Shaping a nanobody against the V-type domain of CEACAM5

A binder for this site on the Ig-like V-type domain of human CEACAM5 must cover hydrophobic side chains exposed on a sheet of strands, while accommodating the polar groups around them. Burying greasy surface is favorable, but a polar group stripped of water needs a new partner.

The target sequence was: KLTIESTPFNVAEGKEVLLLVHNLPQHLFGYSWYKGERVDGNRQIIGYVIGTQQATPGPAYSGREIIYPNASLLIQNIIQNDTGFYTLHVIKSDLVNEEATGQFRVYPEL

The starting nanobody was: QLQLVESGGGLVQAGGSMRLSCAASGSIIGSPLGWHRQAPGKQRELVAAIFETYAIYDDSVKGRFTISRDNTKNTVYLQMNSLKVEDTAVYYCARKLELFSPDEPYWGQGTQVTVSS

A model of the two together, with the target as the first chain:
Amino acid sequence: KLTIESTPFNVAEGKEVLLLVHNLPQHLFGYSWYKGERVDGNRQIIGYVIGTQQATPGPAYSGREIIYPNASLLIQNIIQNDTGFYTLHVIKSDLVNEEATGQFRVYPEL
Amino acid sequence: QLQLVESGGGLVQAGGSMRLSCAASGSIIGSPLGWHRQAPGKQRELVAAIFETYAIYDDSVKGRFTISRDNTKNTVYLQMNSLKVEDTAVYYCARKLELFSPDEPYWGQGTQVTVSS
């Protein structure tokens, strides 16, 4: 089952968090990350097309996100507003959507 | 209204060849497309799918079937060679409107392929 693990879950402001993807399906056309608990194009962060190996920023892209070939998302220089939910949408070759949601919480540093 | 119309099915002897076509009512540029099949008493299963030039095949048809697309005719094809009796099924065309669309795929009505021994 597709799942997202936040490493760490409680992340200090200014540090980084990895949204680690588990059980990514094989034979994909692409995948995309969204801020929030659902697939919403107005909140797309970044999409990745397997065939072209190209990442494309969306409206919610901040310049602090890096997407890996295994679909995991690294967010650097964390700010308080990054607290919340993140949804991965996977486009499988059988054209059946699959999605999973992860989350993390940001705490301030002195 | 978006439509997908399959054609090209029929009766063929084992070892033979057949080409299926799926015509879309609008542009297929930017759409992932695929062929699925459903044999009697079985679940619908993926046969082949394509996005741009990147194609993926079920293991049971690799080397025998080829999916292709013609964007100027808004048509996706399935070339089926070395047909076997177990390829007998209703073949369905499927389309997502755009790669990252959250919507369910669109399906055609299907075309019957029957492979006789």
């Amino acid at each position: 089952k597709l799942t997202i693990e936040s490493t760490p879950f409680n992340v200090a402001e200014g540090k980084e968090v990895l949204l680690l993807v588990h059980n990514l399906p094989q034979h994909l056309f692409g995948y995309s990350w969204y801020k929030g608990e659902r697939v919403d194009g107005n909140r797309q962060i970044i999409g990745y097309v397997i065939g072209t190996q190209q990442a494309t920023p969306g409206p919610a892209y901040s310049g602090r996100e890096i997407i890996y070939p295994n679909a995991s998302l690294l967010i650097q220089n964390i700010i308080q507003n990054d607290t919340g939910f993140y949804t991965l949408h996977v486009i499988k070759s059988d054209l059946v959507n699959e999605e999973a949601t992860g989350q993390f919480r940001v705490y301030p540093e002195l | 209204q978006l439509q997908l119309v399959e054609s090209g099915g029929g009766l063929v002897q084992a070892g033979g060849s057949m080409r299926l076509s799926c015509a879309a009512s609008g542009s297929i540029i930017g759409s992932p497309l695929g062929w699925h099949r459903q044999a009697p008493g079985k679940q619908r299963e993926l046969v082949a799918a394509i996005f741009e030039t990147y194609a993926i095949y079920d293991d049971s048809v690799k080397g025998r079937f080829t999916i292709s697309r013609d964007n100027t005719k808004n048509t996706v094809y399935l070339q089926m060679n070395s047909l076997k009796v177990e390829d007998t099924a209703v073949y369905y065309c499927a389309r997502k409107l755009e790669l990252f669309s959250p919507d369910e795929p669109y399906w055609g009505q299907g075309t019957q392929v029957t492979v006789s021994s």

Numbering runs sequentially along each chain, not by an antibody scheme. Every structure and binding outcome here was computed, not measured.

In the starting model, the binder's CDR2 loop gathered around target F29, while L99 and F100 in its CDR3 lay against target I91 and nearby strands. Binder H36, in the framework, hydrogen-bonded to the backbone of target D94. Each candidate was compared with its parent, the best design so far.

The first candidate changed I to Y at position 56 and K to R at position 96. Scoring against the target placed it level with the parent. Binder Y56 left target F29 and hydrogen-bonded to target H27, while binder R96 exchanged lysine's hydrogen bond with target N97 for one to the backbone of target L95. These trades may have cancelled out, and the parent stayed.

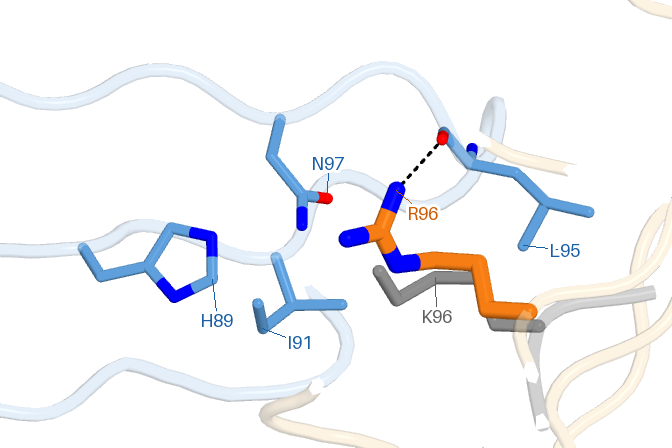
K to R at position 96, with the old side chain gray, the new one orange, and target H89, I91, L95 and N97 blue. Each close-up shows one of several predicted models, with close polar atoms joined by dashes; a bond that most other predictions lack is treated as absent in the text.

The second candidate repeated both mutations and added D to G at position 103. Its predicted affinity increased, and it became the parent. Only the glycine distinguished it from the first candidate, so that mutation made the difference in this background. Both aspartate and glycine merely grazed target N97, suggesting a benefit from backbone freedom or side-chain removal.

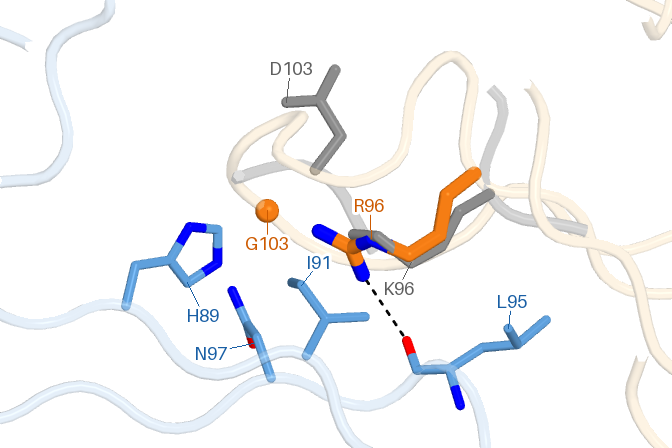
K to R at position 96 and D to G at position 103, near target L95 and N97.

Next came G to D at position 30 and T to G at position 53. This candidate was predicted to bind better than the parent, and both mutations were carried forward. Neither position held a lasting contact with the target before or after, so the contacts did not explain the gain.

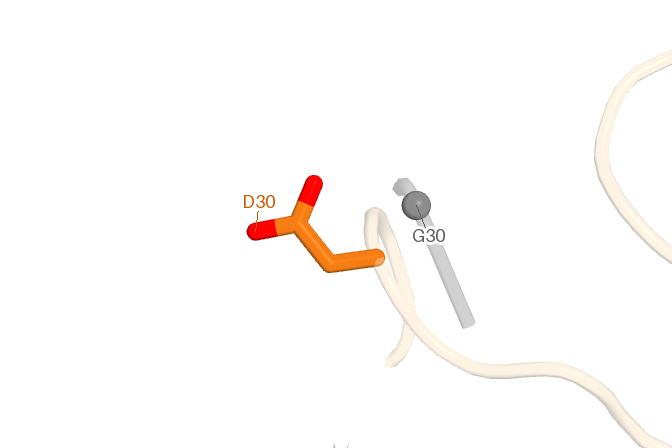
G to D at position 30, with no target residue close enough to draw.

Y to I at position 56, L to F at position 99 and P to S at position 102 were checked together in silico and looked like a large downgrade. Binder I56 traded target H27 for F29, and binder S102 settled against target V39. Binder F99 reached target G30, but its neighbor F100 lost target G30 and Y31. No single mutation could be blamed.

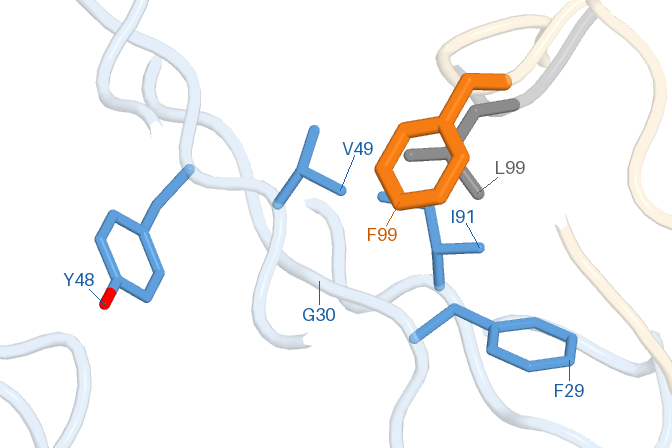
L to F at position 99, near target F29, G30, V49 and I91.

The fifth candidate combined Y to I at position 56, R to K at position 96 and G to E at position 103. In simulations it bound much less favorably. In the current parent's model, the backbone of binder G103 hydrogen-bonded to target N97, which glutamate only brushed. Binder S101 picked up a bond to that residue, but binder H36 lost its bond to target D94. Because the swaps at 56 and 96 had been neutral together earlier, losing glycine was the likelier cause.

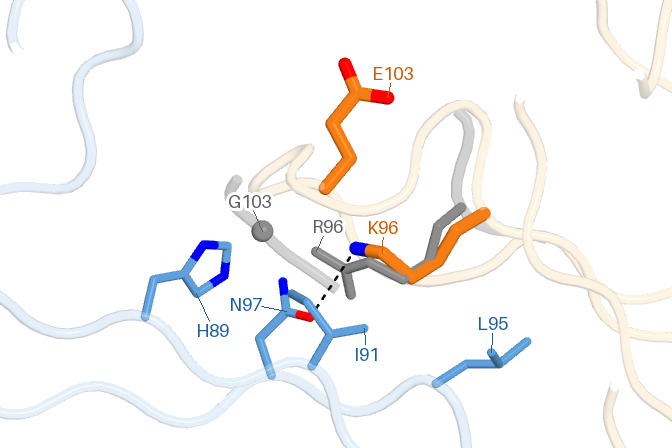
R to K at position 96 and G to E at position 103, near target L95 and N97.

With Y to H at position 56 and F to M at position 100, the complex was expected to form less readily. Histidine kept tyrosine's partners, target H27 and S93. Methionine held target G30, Y31 and S32 but lost G47 and I91, suggesting that a flexible chain covered this patch less well than a broad ring.

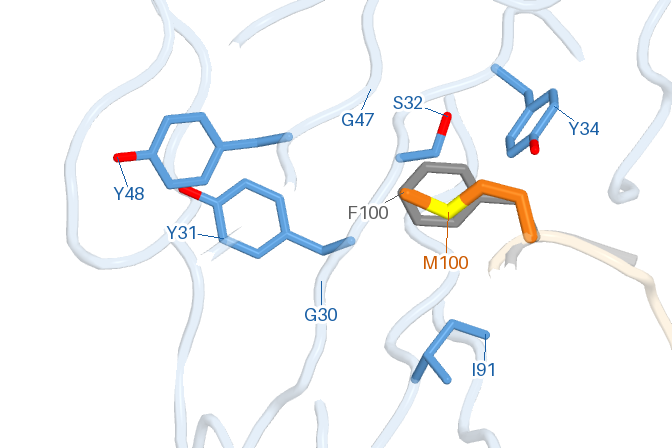
F to M at position 100, near target G30, Y31, S32, G47 and I91.

The seventh candidate carried P to L at position 32, Y to Q at position 56 and R to I at position 95. Scoring put it below the parent. Binder L32 and Q56 both reached target F29, and the glutamine bonded to the backbone of target L28, while binder position 95 remained peripheral. Binder R96 gained a bond to target N97 but lost its packing against target I91, L95 and N97, which may have outweighed the additions.

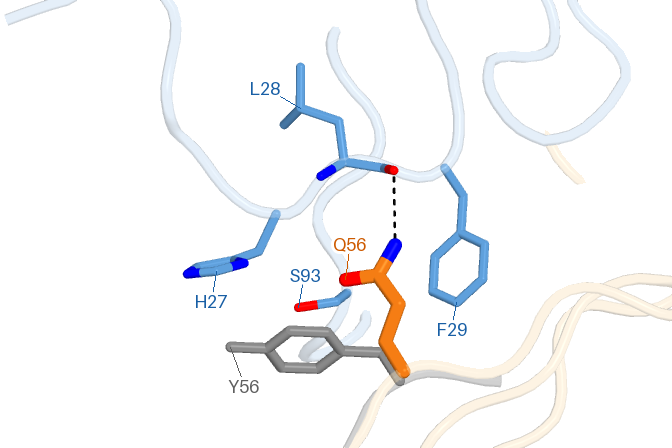
Y to Q at position 56, near target H27, L28, F29 and S93.

After Y to L at position 54 and Y to I at position 56, predicted affinity decreased. Binder Y54 had rested on target F29 and G51, whereas leucine only skimmed the former. Binder I56 touched target F29 but gave up H27 and S93. The smaller side chains seemed unable to span this edge of the site.

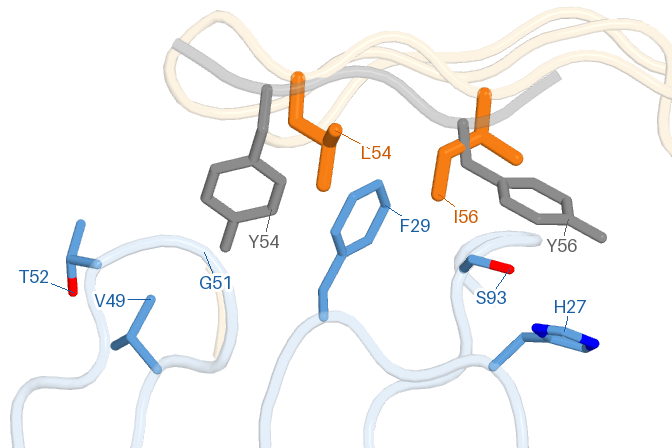
Y to L at position 54 and Y to I at position 56, near target H27, F29, G51 and S93.

The ninth candidate made three mutations: P to I at position 32, Y to I at position 56 and R to K at position 96. It was predicted to bind about as well as the parent, which was retained. Both isoleucines met target F29, while the hydrogen bonds from binder positions 36, 96 and 103 disappeared. Added hydrophobic burial plausibly offset the polar losses.

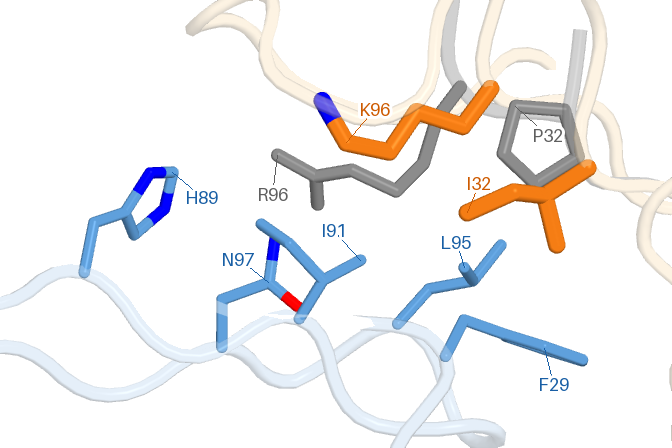
P to I at position 32 and R to K at position 96, near target F29, L95 and N97.

A computational check of Y to W at position 54 with P to L at position 102 pointed to a steep downgrade. Tryptophan bonded to the backbone of target G51 but left F29, and leucine leaned on target V39. Binder G103 lost its bond to target N97, and binder R96 lost some packing. Proline had made little contact, so its rigid ring may have served to shape CDR3.

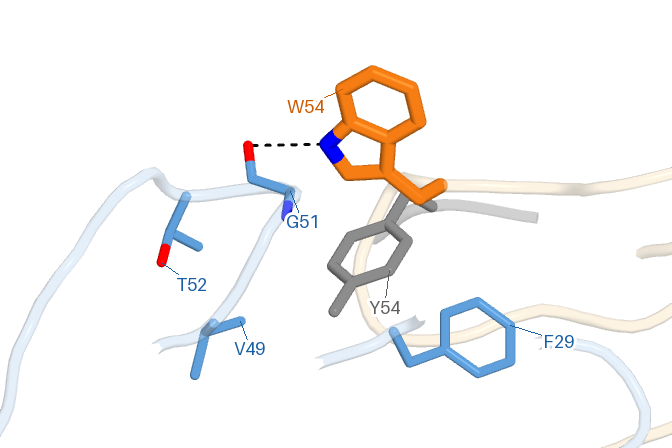
Y to W at position 54, near target F29, V49, G51 and T52.

The eleventh candidate joined P to M at position 32, Y to H at position 56 and L to Y at position 99. Its simulated binding was far less favorable than the parent's. Binder L99 had nestled among target F29, V49 and I91, a greasy setting that might suit a hydroxyl poorly. However, the candidate could not be placed reliably on the target, leaving no contacts to test that idea.

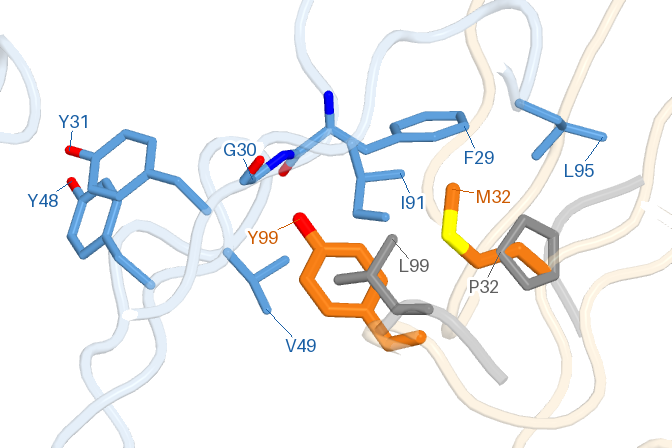
L to Y at position 99 and P to M at position 32, near target F29, V49, I91 and L95.

Given Y to I at position 56 and G to A at position 103, the complex was predicted to form much less readily. Isoleucine kept target H27 and S93 and added F29. Alanine lost glycine's backbone bond to target N97, and binder R96 slipped off target I91. Even a methyl group may have disfavored the loop shape that glycine allowed.

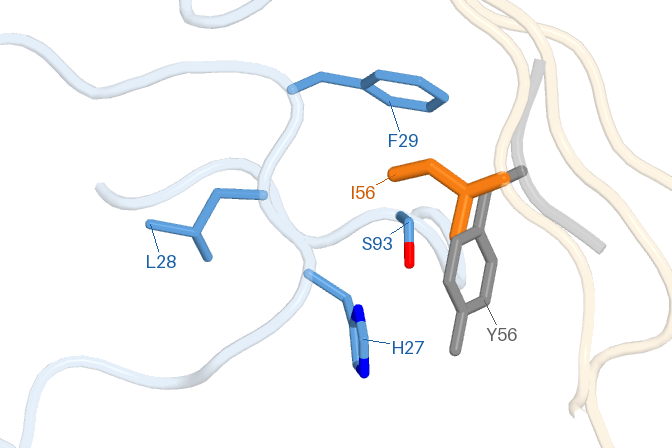
Y to I at position 56, near target H27, L28, F29 and S93.

The thirteenth candidate changed D to G at position 30, Y to I at position 56 and R to K at position 96. Scoring placed it far below the parent. Isoleucine added target F29, lysine lost the bond to the backbone of target L95, and binder G103 lost its bond to target N97. Similar changes were tolerated in the ninth candidate, which had binder D30 and I32. Either might have mattered, although position 30 made no stable contact.

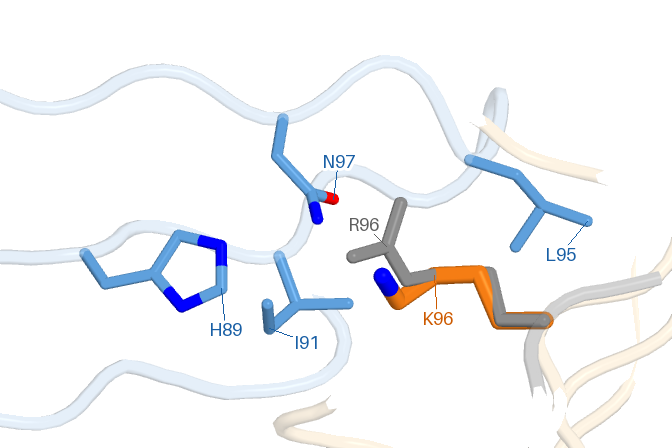
R to K at position 96, near target H89, I91, L95 and N97.

With L to V at position 33 and L to F at position 99, predicted affinity was maintained, and the parent stayed. Either residue at binder position 33 scarcely reached target L95. Binder F99 again gained target G30 as binder F100 lost target G30 and Y31. Tolerance of that exchange here suggested that the fourth candidate had suffered mainly from its other mutations.

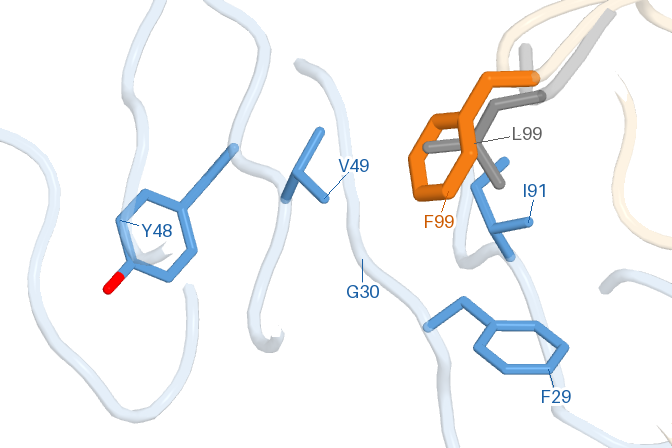
L to F at position 99, near target F29, G30, V49 and I91.

Another candidate introduced I to S at position 29, A to P at position 55 and E to K at position 104. It was computed to bind better and became the parent. Binder positions 29 and 55 had no persistent target contact, and the lysine only grazed target N97. Elsewhere, binder A49 met target L95 and binder R96 gained a hydrogen bond to target N97. The benefit was probably indirect and could not be assigned to one mutation.

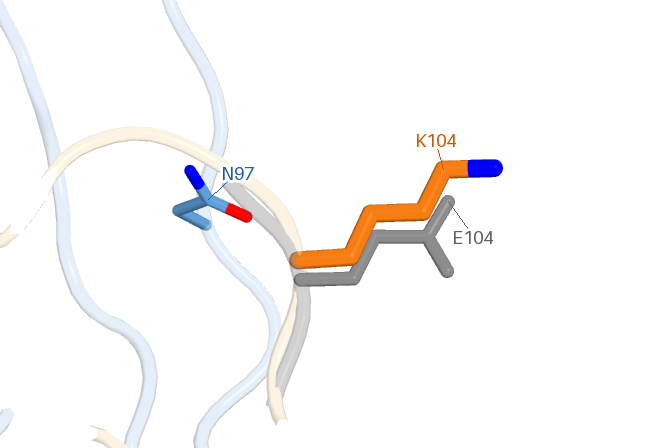
E to K at position 104, near target N97.

The sixteenth candidate combined Y to I at position 56, R to K at position 96 and K to E at position 104. In silico, it looked like a major downgrade. Binder I56 traded target H27 for F29, and binder E104 made no lasting contact. Binder K96 kept only its packing on target L95, losing both of arginine's hydrogen bonds, which plausibly contributed to the drop.

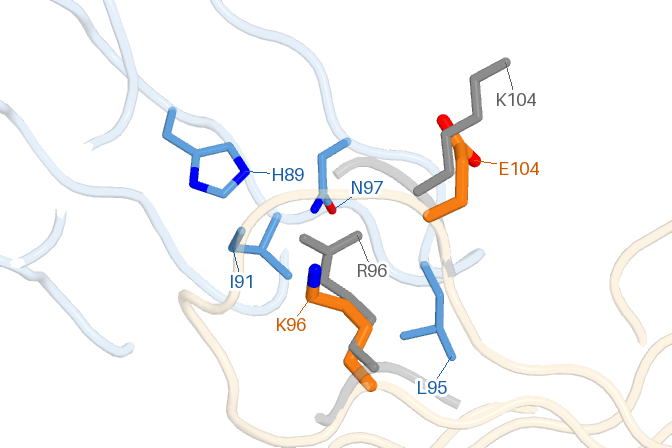
R to K at position 96 and K to E at position 104, near target I91, L95 and N97.

The best design was the fifteenth candidate, predicted to bind far better than the start. It carried the new residues S29, D30, G53, P55, Y56, R96, G103 and K104, and its interface was modelled with confidence.

Its sequence was: QLQLVESGGGLVQAGGSMRLSCAASGSISDSPLGWHRQAPGKQRELVAAIFEGYPYYDDSVKGRFTISRDNTKNTVYLQMNSLKVEDTAVYYCARRLELFSPGKPYWGQGTQVTVSS

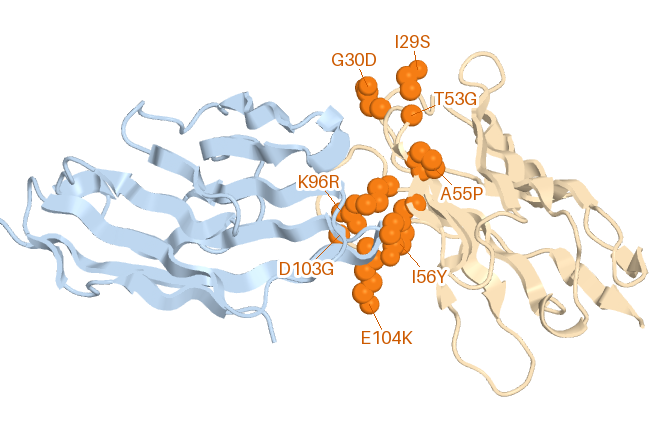
The whole final complex, with the target pale blue, the binder pale orange and side chains that differ from the start as orange spheres.

The predictions favored a hydrophobic center, with binder L99 against target F29, V49 and I91, and F100 of the binder spread across the adjoining strands. Binder A49 and F51 also covered target F29. At the edges, they favored side chains able to both pack and hydrogen-bond: binder H36 at target D94, tyrosines at positions 54 and 56 by target G51, H27 and S93, and binder R96 along target L95 and N97. Binder Y56 and R96 brought no gain as a pair alone, however, and the clearest single preference was glycine at position 103.

Phenylalanine at binder position 99 could be tolerated. The changes to avoid, all judged alongside other mutations, were alanine or an acidic residue at 103, replacement of P102 or Y54, methionine at 100 and possibly tyrosine at 99.